# Mutations in a minibinder against a Pseudomonas CesT family protein

The target was a Tir chaperone protein (CesT) family protein from Pseudomonas.

Target sequence: MSIDYQFYLAPLSYTSVMASIDFRTLEDREHVIQGEIGNSGLMAYLVKNPAPDEFSMEELQFSPTCQLILSPDLGNYEQSMSALIATINQLVPVAKASALYMNNELLLLDKLDNQTTLYTSDKDWWEEHIENIRFPHSQR

Starting binder sequence: RRRRRERRRALEAELGELAIELIDLRVAIRDNREGGGSEELERELREKYREVLKRYRELQERMMRDFRQQ

Backbone model:
């Protein structure tokens, strides 16, 4: 079971991301805003000016302008995961490019050239969640 | 039972602080490179990044183990 998810977005600024989702600010730090998505228990770390993570993720096919890290509450997992899916549905349609990773290692989806792909062929994760995706996509 | 929940919350708080530290370190590494910083400083920052990442992954694994035992 994953503890965090990394959502790379372009060309959205962090303020545009905050306007697009129910981001409740807990602490606004120099490089990151710590928050919660609604009252769901889904913790959020909104990176204001992302730097590449050379140590753990595959190469992105675009230059992100914002990164949103999402951490479900293990004590309230179902509600947190519902909020995660809602966040995906809110951001993918408004981002020109995006990529979502689990633990910064496993690519769950990307959007490039107005085409959104869900990477489902070897992932039990999507079995529970794909029916709740509300935007056009292909599967791979 | 209640000790496991208190421990889980403490681990979650520590994971949050480590996640922020990892973000700050990635920014510091980029800023050092763009500012023409020394190779020695970059090596020190990357070593620290790996140490923090190792602890982060260890805590994640501990939390996953504790969660599955509930």
């Amino acid at each position: 079971m994953s503890i965090d998810y990394q959502f790379y977005l372009a060309p959205l600024s962090y303020t545009s991301v905050m306007a697009s989702i129910d981001f409740r600010t807990l602490e606004d730090r120099e490089h990151v805003i710590q928050g919660e998505i609604g009252n769901s228990g889904l913790m959020a770390y909104l990176v204001k000016n992302p730097a590449p993570d050379e140590f753990s993720m595959e190469e992105l096919q675009f230059s992100p302008t914002c990164q949103l890290i999402l951490s479900p509450d293990l004590g309230n997992y179902e509600q947190s995961m519902s909020a995660l899916i809602a966040t995906i549905n809110q951001l993918v349609p408004v981002a020109k490019a995006s990529a979502l990773y689990m633990n910064n290692e496993l690519l769950l989806l990307d959007k490039l050239d107005n085409q959104t792909t869900l990477y489902t062929s070897d992932k039990d994760w999507w079995e529970e969640h794909i029916e709740n995706i509300r935007f056009p996509h292909s599967q791979r | 039972r209640r000790r496991r929940r208190e421990r889980r919350r403490a681990l979650e708080a520590e994971l949050g602080e480590l996640a922020i530290e990892l973000i700050d370190l990635r920014v510091a590494i980029r800023d050092n490179r763009e500012g023409g910083g020394s190779e020695e400083l970059e090596r020190e920052l990357r070593e620290k990044y790996r140490e923090v990442l190792k602890r982060y992954r260890e805590l994640q694994e501990r939390m996953m183990r504790d969660f599955r035992q509930q």

All structures and binding outcomes here are computed predictions, and none comes from an assay.

## Arg8Phe + Gly16Leu + Gln60Met

In the binder's first helix, Arg8 lay against target Leu74 and Gly16 grazed target Tyr45. In the second, Gln60 contacted target Ile3. The three mutations appeared strongly unfavorable to predicted binding, and the starting design remained the running best. The variant could not be placed reliably on the target, so contacts offered no explanation.

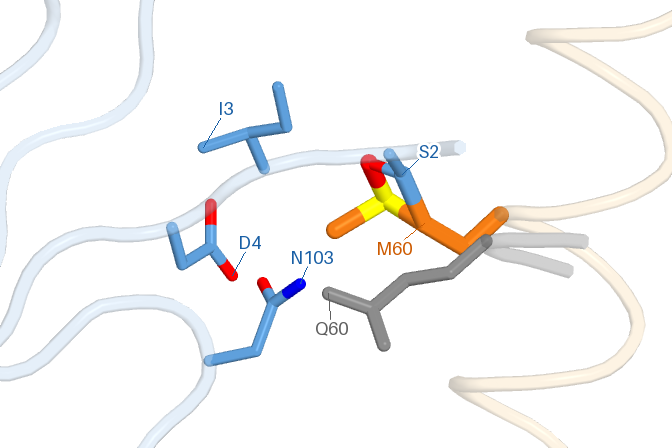
Gln60Met near target Ser2, Ile3, Asp4 and Asn103, with the old side chain gray, the new one orange and target residues blue. The close-ups each come from a single predicted structure, whose polar contacts are dashed; the description keeps to bonds found in a majority of the models.

## Arg33His + Arg46Lys + Arg50Met

Binder Arg33 and Arg46 formed salt bridges with target Glu54, while Arg46 and Arg50 rested on target Phe55. The predicted outcome was essentially no change, and the mutations were not kept. Lys46 retained its bridge, but His33 and Met50 made no lasting contact, and binder Arg26 lost its bridge to target Asp53. The Phe55 contacts therefore seemed dispensable, unless a new contact between binder Ala19 and target Tyr45 compensated.

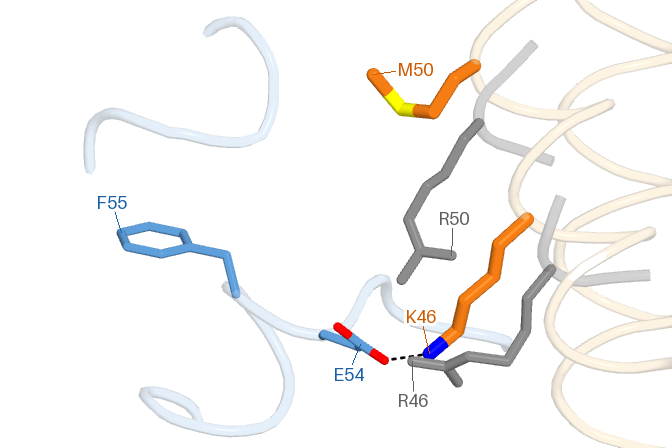
Arg46Lys + Arg50Met near target Glu54 and Phe55.

## Ala19Leu + Arg57Gly + Gln60Lys

Binder Ala19, in the first helix, had no persistent contact. Arg57 bonded to the target's Asn103 backbone and Glu105, and Gln60 touched target Ile3. With these mutations, predicted binding improved greatly, and all three entered the running best.

Leu19 reached Tyr45 and Ile69 on the target's strands. Lys60 kept the Ile3 contact, formed a salt bridge with target Asp4 and hydrogen-bonded to Asn103. Added hydrophobic burial and a well-placed positive charge probably outweighed the contacts lost with Arg57, although no mutation was tested alone.

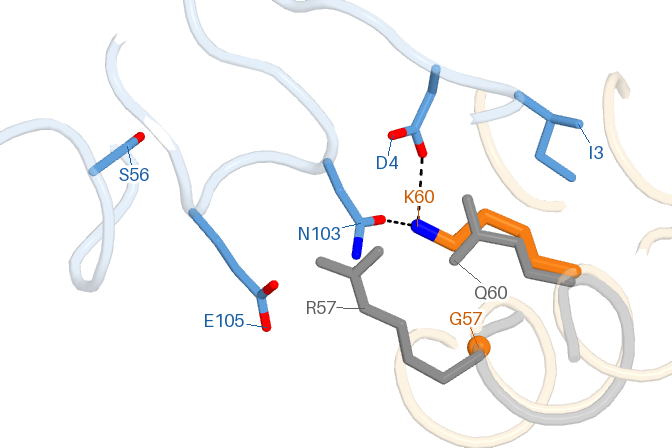
Gln60Lys + Arg57Gly near target Ile3, Asp4, Ser56, Asn103 and Glu105.

## Gly16Arg + Tyr49Asn + Phe67Lys

Binder Gly16 skimmed target Tyr45, Tyr49 had no regular partner in this design, and Phe67, late in the second helix, lay against target Met1 and Leu74. The variant was predicted to underperform the running best and was dropped. Arg16 reached target Met43, but binder Leu19 lost target Ile69. Lys67 exchanged the ring's nonpolar contacts for a hydrogen bond to the Leu74 backbone, possibly a poor trade on a hydrophobic patch.

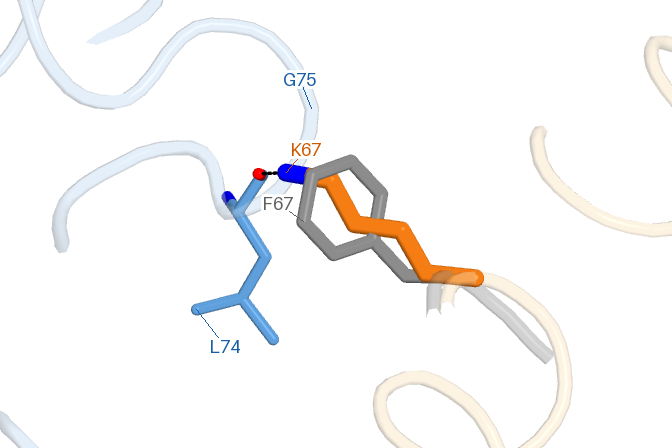
Phe67Lys near target Leu74 and Gly75, with the old binder superimposed on the new pose.

## Arg30Lys + Leu53Ile + Lys60Val

Binder Arg30 hydrogen-bonded to the target's Asn49 backbone and touched Ala51 in the same loop. Leu53 made no stable contact, and Lys60 engaged target Ile3, Asp4 and Asn103. If tested, this variant should come out far behind the running best, so it was discarded. Lys30 kept only Ala51 and Val60 only Ile3. The lost polar bonds were a likely cause, and the beta-branched Ile53 and Val60 may also have suited the helix poorly.

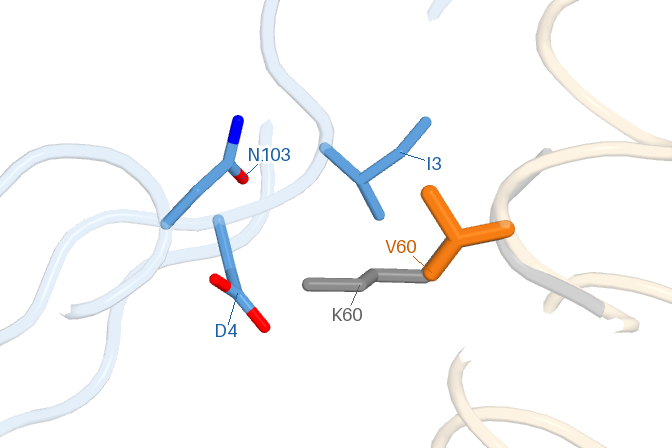
Lys60Val near target Ile3, Asp4 and Asn103.

## Gly16Pro + Asp24Glu + Leu53Gln

In the binder, Gly16 brushed target Tyr45, Asp24 lay against target His31, and Leu53 had no consistent target partner. The modelled variant held the target less firmly and was set aside. Pro16 made fuller contact with Tyr45, Glu24 only grazed target Arg29 and His31, and binder Lys60 lost its bond to target Asn103. Proline cannot donate a backbone hydrogen bond and may have strained the first helix.

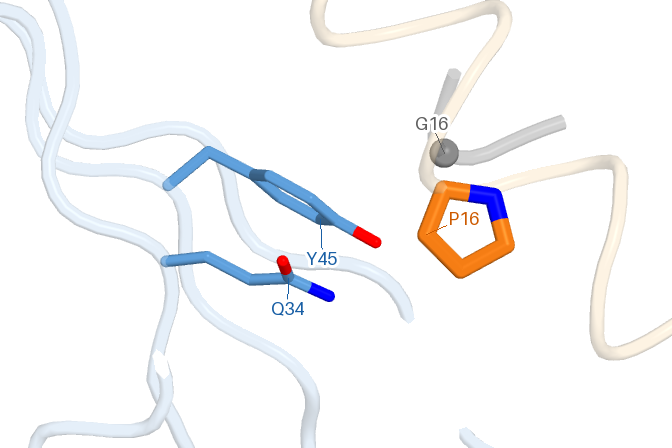
Gly16Pro near target Gln34 and Tyr45.

## Glu17Gln + Leu19Ser + Asp24Glu

Along the binder's first helix, Glu17 paired with target Arg29, Leu19 covered target Tyr45 and Ile69, and Asp24 touched target His31. These mutations seemed highly unfavorable to predicted binding, and none was retained. Neutral Gln17 lost the Arg29 salt bridge, which Glu24 took over, while Ser19 reached Tyr45 but not Ile69. Since Arg29 still had a partner, reduced hydrophobic cover at position 19 was a plausible cause.

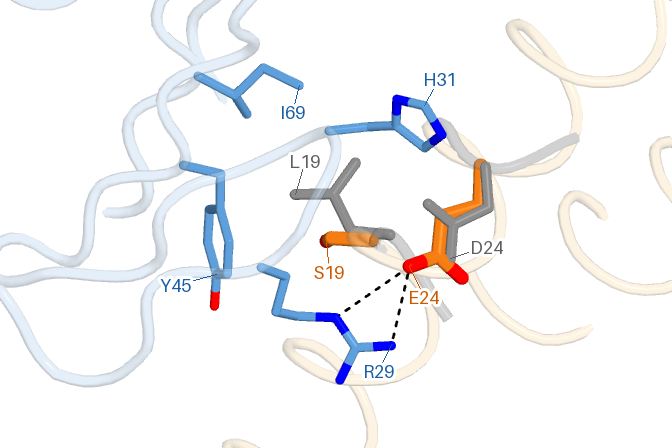
Leu19Ser + Asp24Glu near target Arg29, His31, Tyr45 and Ile69.

## Arg46Met + Tyr49Gln + Lys60Leu

In the binder's second helix, Arg46 paired with target Glu54, Tyr49 lacked a lasting contact, and Lys60 engaged target Ile3, Asp4 and Asn103. The computed outcome was a decline, leaving the running best unchanged. Met46 only brushed Glu54, Leu60 touched target Ser2 in place of the lysine's partners, and binder Arg26 lost its bridge to target Asp53. Removing positive charges opposite an acidic surface probably contributed.

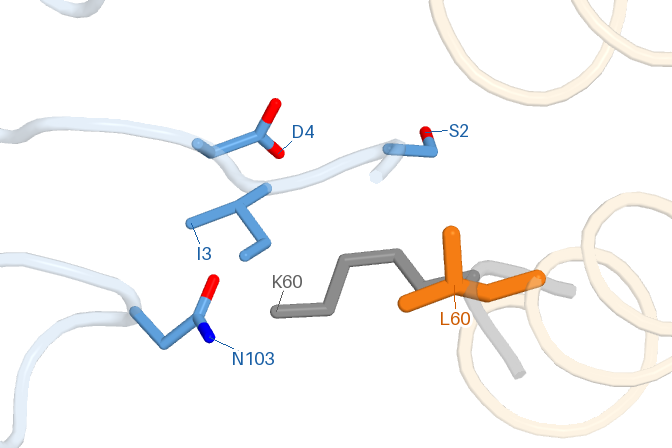
Lys60Leu near target Ser2, Ile3, Asp4 and Asn103.

## Ile20Asp + Ile23Met + Arg46Asn

Binder Ile20 sat against target Arg29, Val32 and Tyr45, Ile23 against target Val32 and Val47, and Arg46 paired with target Glu54. With these mutations, predicted binding weakened sharply, and they were not adopted.

The binder shifted on the target. Asp20 hydrogen-bonded to the backbone of target Glu30, His31 and Val32 but came close to the like charge of Glu30. Met23 touched His31 and Val47, and Asn46 lost Glu54. The new bonds apparently could not replace the isoleucines' nonpolar fit around Val32.

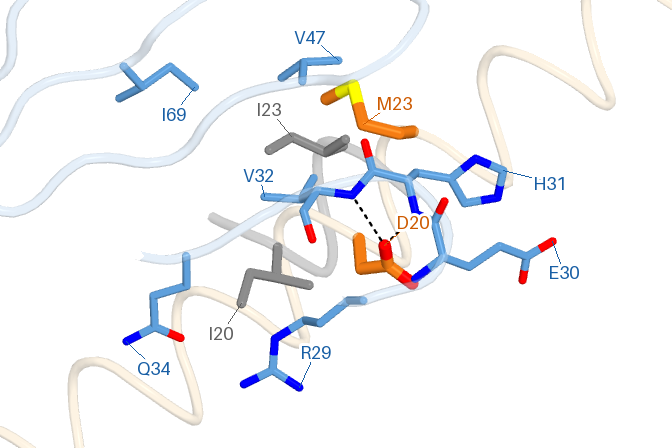
Ile20Asp + Ile23Met near target Arg29, Glu30, His31, Val32, Gln34, Val47 and Ile69.

## Val27Ser + Met63Leu + Phe67Val

Binder Val27 touched target His31, Met63 touched target Ile3, and Phe67 spanned target Met1 and Leu74. The variant was expected to fall short of the running best and was not carried forward. Ser27 kept His31, but Leu63 and Val67 contacted only Leu74, which binder Met64 no longer reached. The shorter side chains probably left the target's hydrophobic N-terminus less well covered.

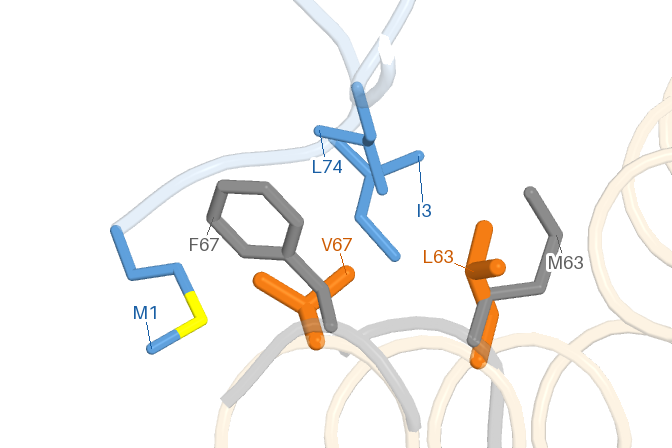
Phe67Val + Met63Leu near target Met1, Ile3 and Leu74.

## Gly16Phe + Tyr56Asp + Phe67Trp

Binder Gly16 lightly touched target Tyr45, Tyr56 hydrogen-bonded to target Asp4, and Phe67 contacted target Met1 and Leu74. In a test, this variant would be expected to trail the running best by a wide margin, and it was dropped.

Phe16 contacted target Glu27, Arg29, Gln34 and Tyr45, but binder Ile20 lost Tyr45, suggesting crowding. Asp56 lost the Asp4 bond and brought a negative charge toward an acidic region. Trp67 touched target Leu74 and Gly75 but not Met1.

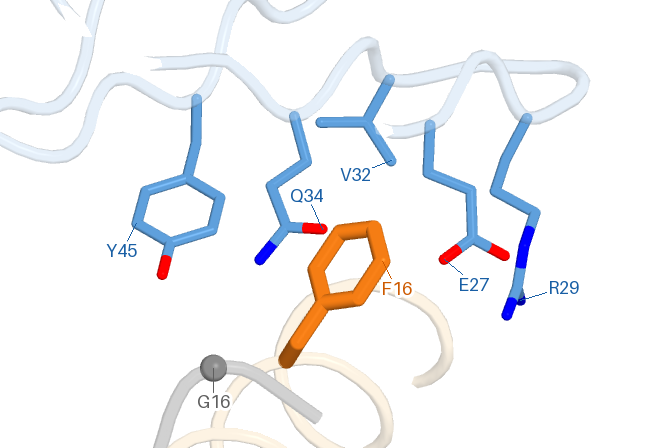
Gly16Phe near target Glu27, Arg29, Val32, Gln34 and Tyr45.

## Val27Thr + Lys60Gln + Arg68Glu

Binder Val27 rested on target His31, Lys60 engaged target Ile3, Asp4 and Asn103, and Arg68 had no steady partner. The variant was predicted to grip the target less firmly and was not kept. Thr27 preserved the His31 contact, Glu68 found no partner, and Gln60 made only a hydrogen bond to Asp4. This again suggested that lysine's charge and reach mattered, though Arg68Glu also made the binder more negative.

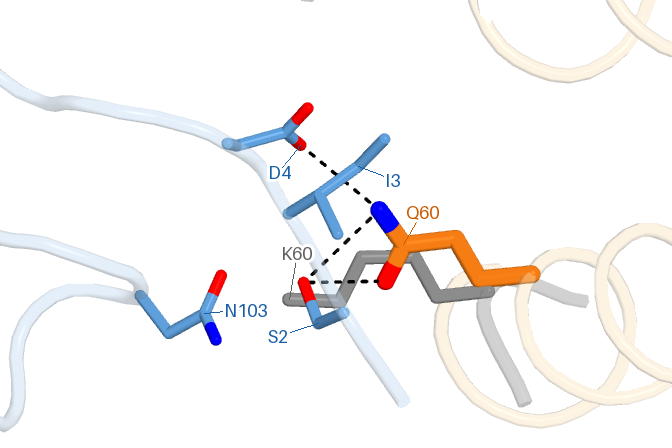
Lys60Gln near target Ser2, Ile3, Asp4 and Asn103.

## Asp24Thr + Arg26His + Leu53Met

Binder Asp24 touched target His31, Arg26 formed a salt bridge with target Asp53, and Leu53 made no regular contact. The combination appeared very unfavorable to predicted binding and was discarded. Thr24 kept His31, Met53 gained no partner, and the shorter, mostly neutral His26 touched Asp53 without a salt bridge. That loss may have contributed, but the bridge had also vanished in an earlier variant at no net cost, so contacts did not fully explain the decline.

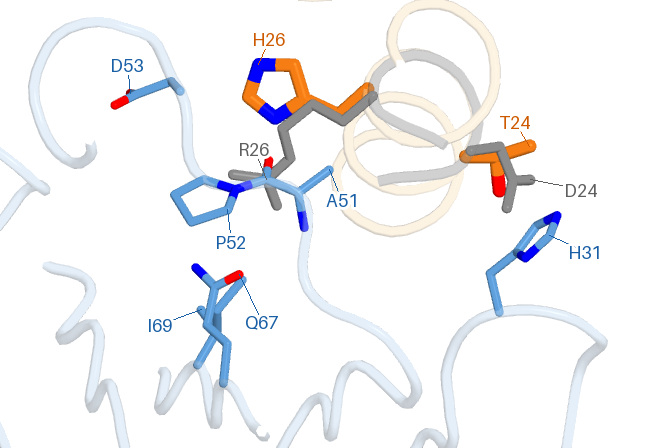
Arg26His + Asp24Thr near target His31, Ala51, Pro52, Asp53, Gln67 and Ile69.

## Arg8Leu + Arg30Leu + Phe67Leu

In the running best, binder Arg8 paired with target Asp73, Arg30 contacted target Ala51 and the Asn49 backbone, and Phe67 touched target Met1 and Leu74. The predicted outcome was a large decline, and the running best stood. Leu8 lost steady contact, Leu30 kept only Ala51, and Leu67 only Leu74. Leucine could supply neither arginine's polar bonds nor phenylalanine's reach, which probably loosened the interface at both ends.

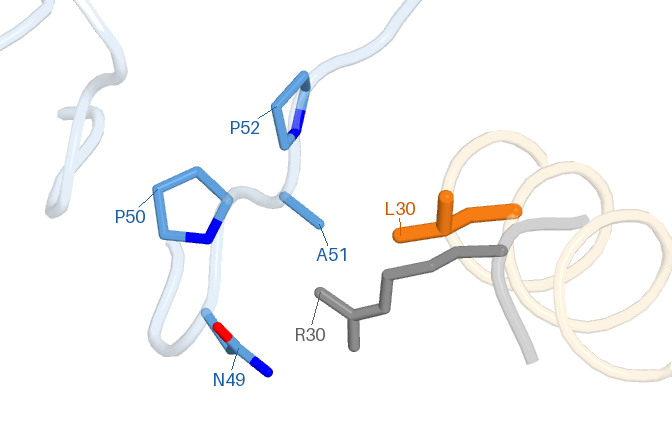
Arg30Leu near target Asn49, Pro50, Ala51 and Pro52.

## Ala10Glu + Val27Ala + Lys54Arg

Binder Val27 lay against target His31, while Ala10 in the first helix and Lys54 in the second had no persistent target contact. With these mutations, predicted binding improved, and the variant became the running best. Ala27 still touched His31, and neither Glu10 nor Arg54 engaged the target, so contacts did not explain the gain. Alanine favors helices more than valine, serine or threonine do and may have steadied this segment, but its effect was not isolated.

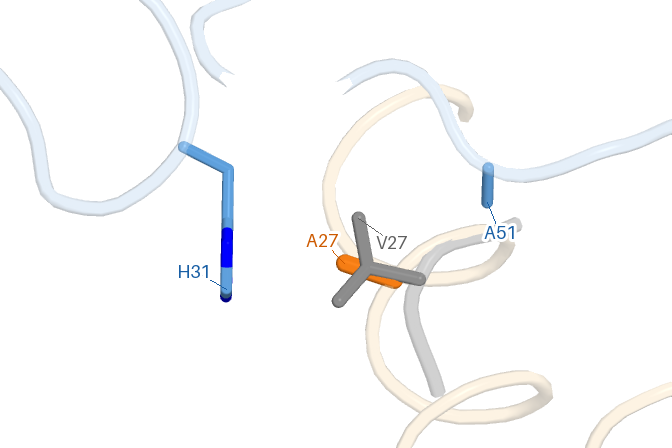
Val27Ala near target His31 and Ala51.

## Arg26Leu + Met63Ile + Met64Asp

Binder Arg26 paired with target Asp53. Met63 and Met64 both contacted target Ile3 and Leu74, and Met64 also reached target Met1 and Ser2. The variant was predicted to bind less well than the running best and was not adopted. Leu26 touched Asp53 without a salt bridge, Ile63 only grazed Leu74, and Asp64 only grazed Ser2. Binder Leu15 and Lys60 also lost Ile3, suggesting that the methionines had supported a wider hydrophobic cluster.

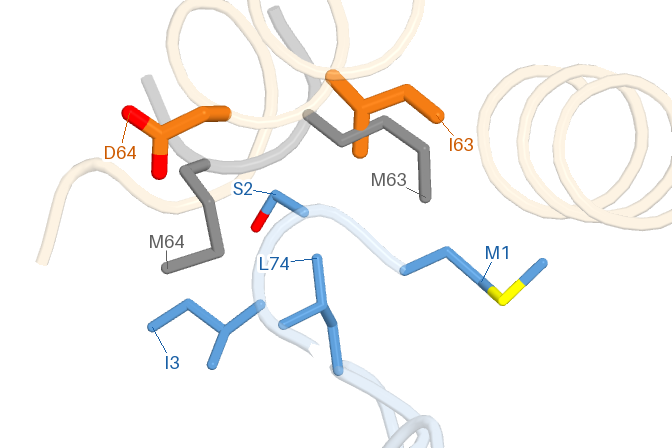
Met64Asp + Met63Ile near target Met1, Ser2, Ile3 and Leu74.

## The overall best design

The best design carried Ala10Glu + Ala19Leu + Val27Ala + Lys54Arg + Arg57Gly + Gln60Lys. It was predicted to bind far better than the starting design, with a confidently modelled interface.

Final binder sequence: RRRRRERRRELEAELGELLIELIDLRAAIRDNREGGGSEELERELREKYREVLRRYGELKERMMRDFRQQ

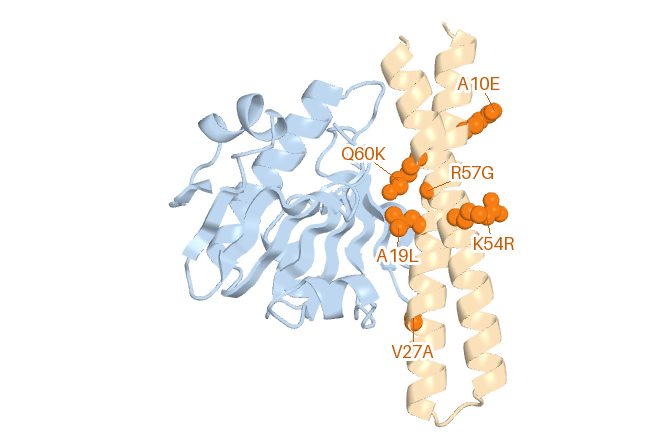
The final complex, with the target pale blue, the binder pale orange and side chains that differ from the start as orange spheres.

## What the predictions favored

The predictions favored two hydrophobic patches, although mutations were always tested in groups and individual roles remain inferred. Binder Leu19, Ile20 and Ile23 covered the target's strand residues Val32, Tyr45, Val47 and Ile69. Binder Met63, Met64 and Phe67 supplied long or aromatic side chains for target Met1, Ile3 and Leu74.

Around these patches, the favored polar residues were binder Lys60 for target Asp4 and Asn103, Tyr56 for target Asp4, and Arg30 for the target's Asn49 backbone. Binder Arg26 opposite target Asp53 and an acidic residue opposite target Arg29 had less certain support. Alanine sufficed at binder position 27, beside target His31.

Every variant that replaced binder Gly16, Lys60 or Phe67 was predicted to bind less well. The predictions thus argued against a larger residue or proline at position 16, an uncharged residue at position 60, and polar or shortened side chains in either hydrophobic patch.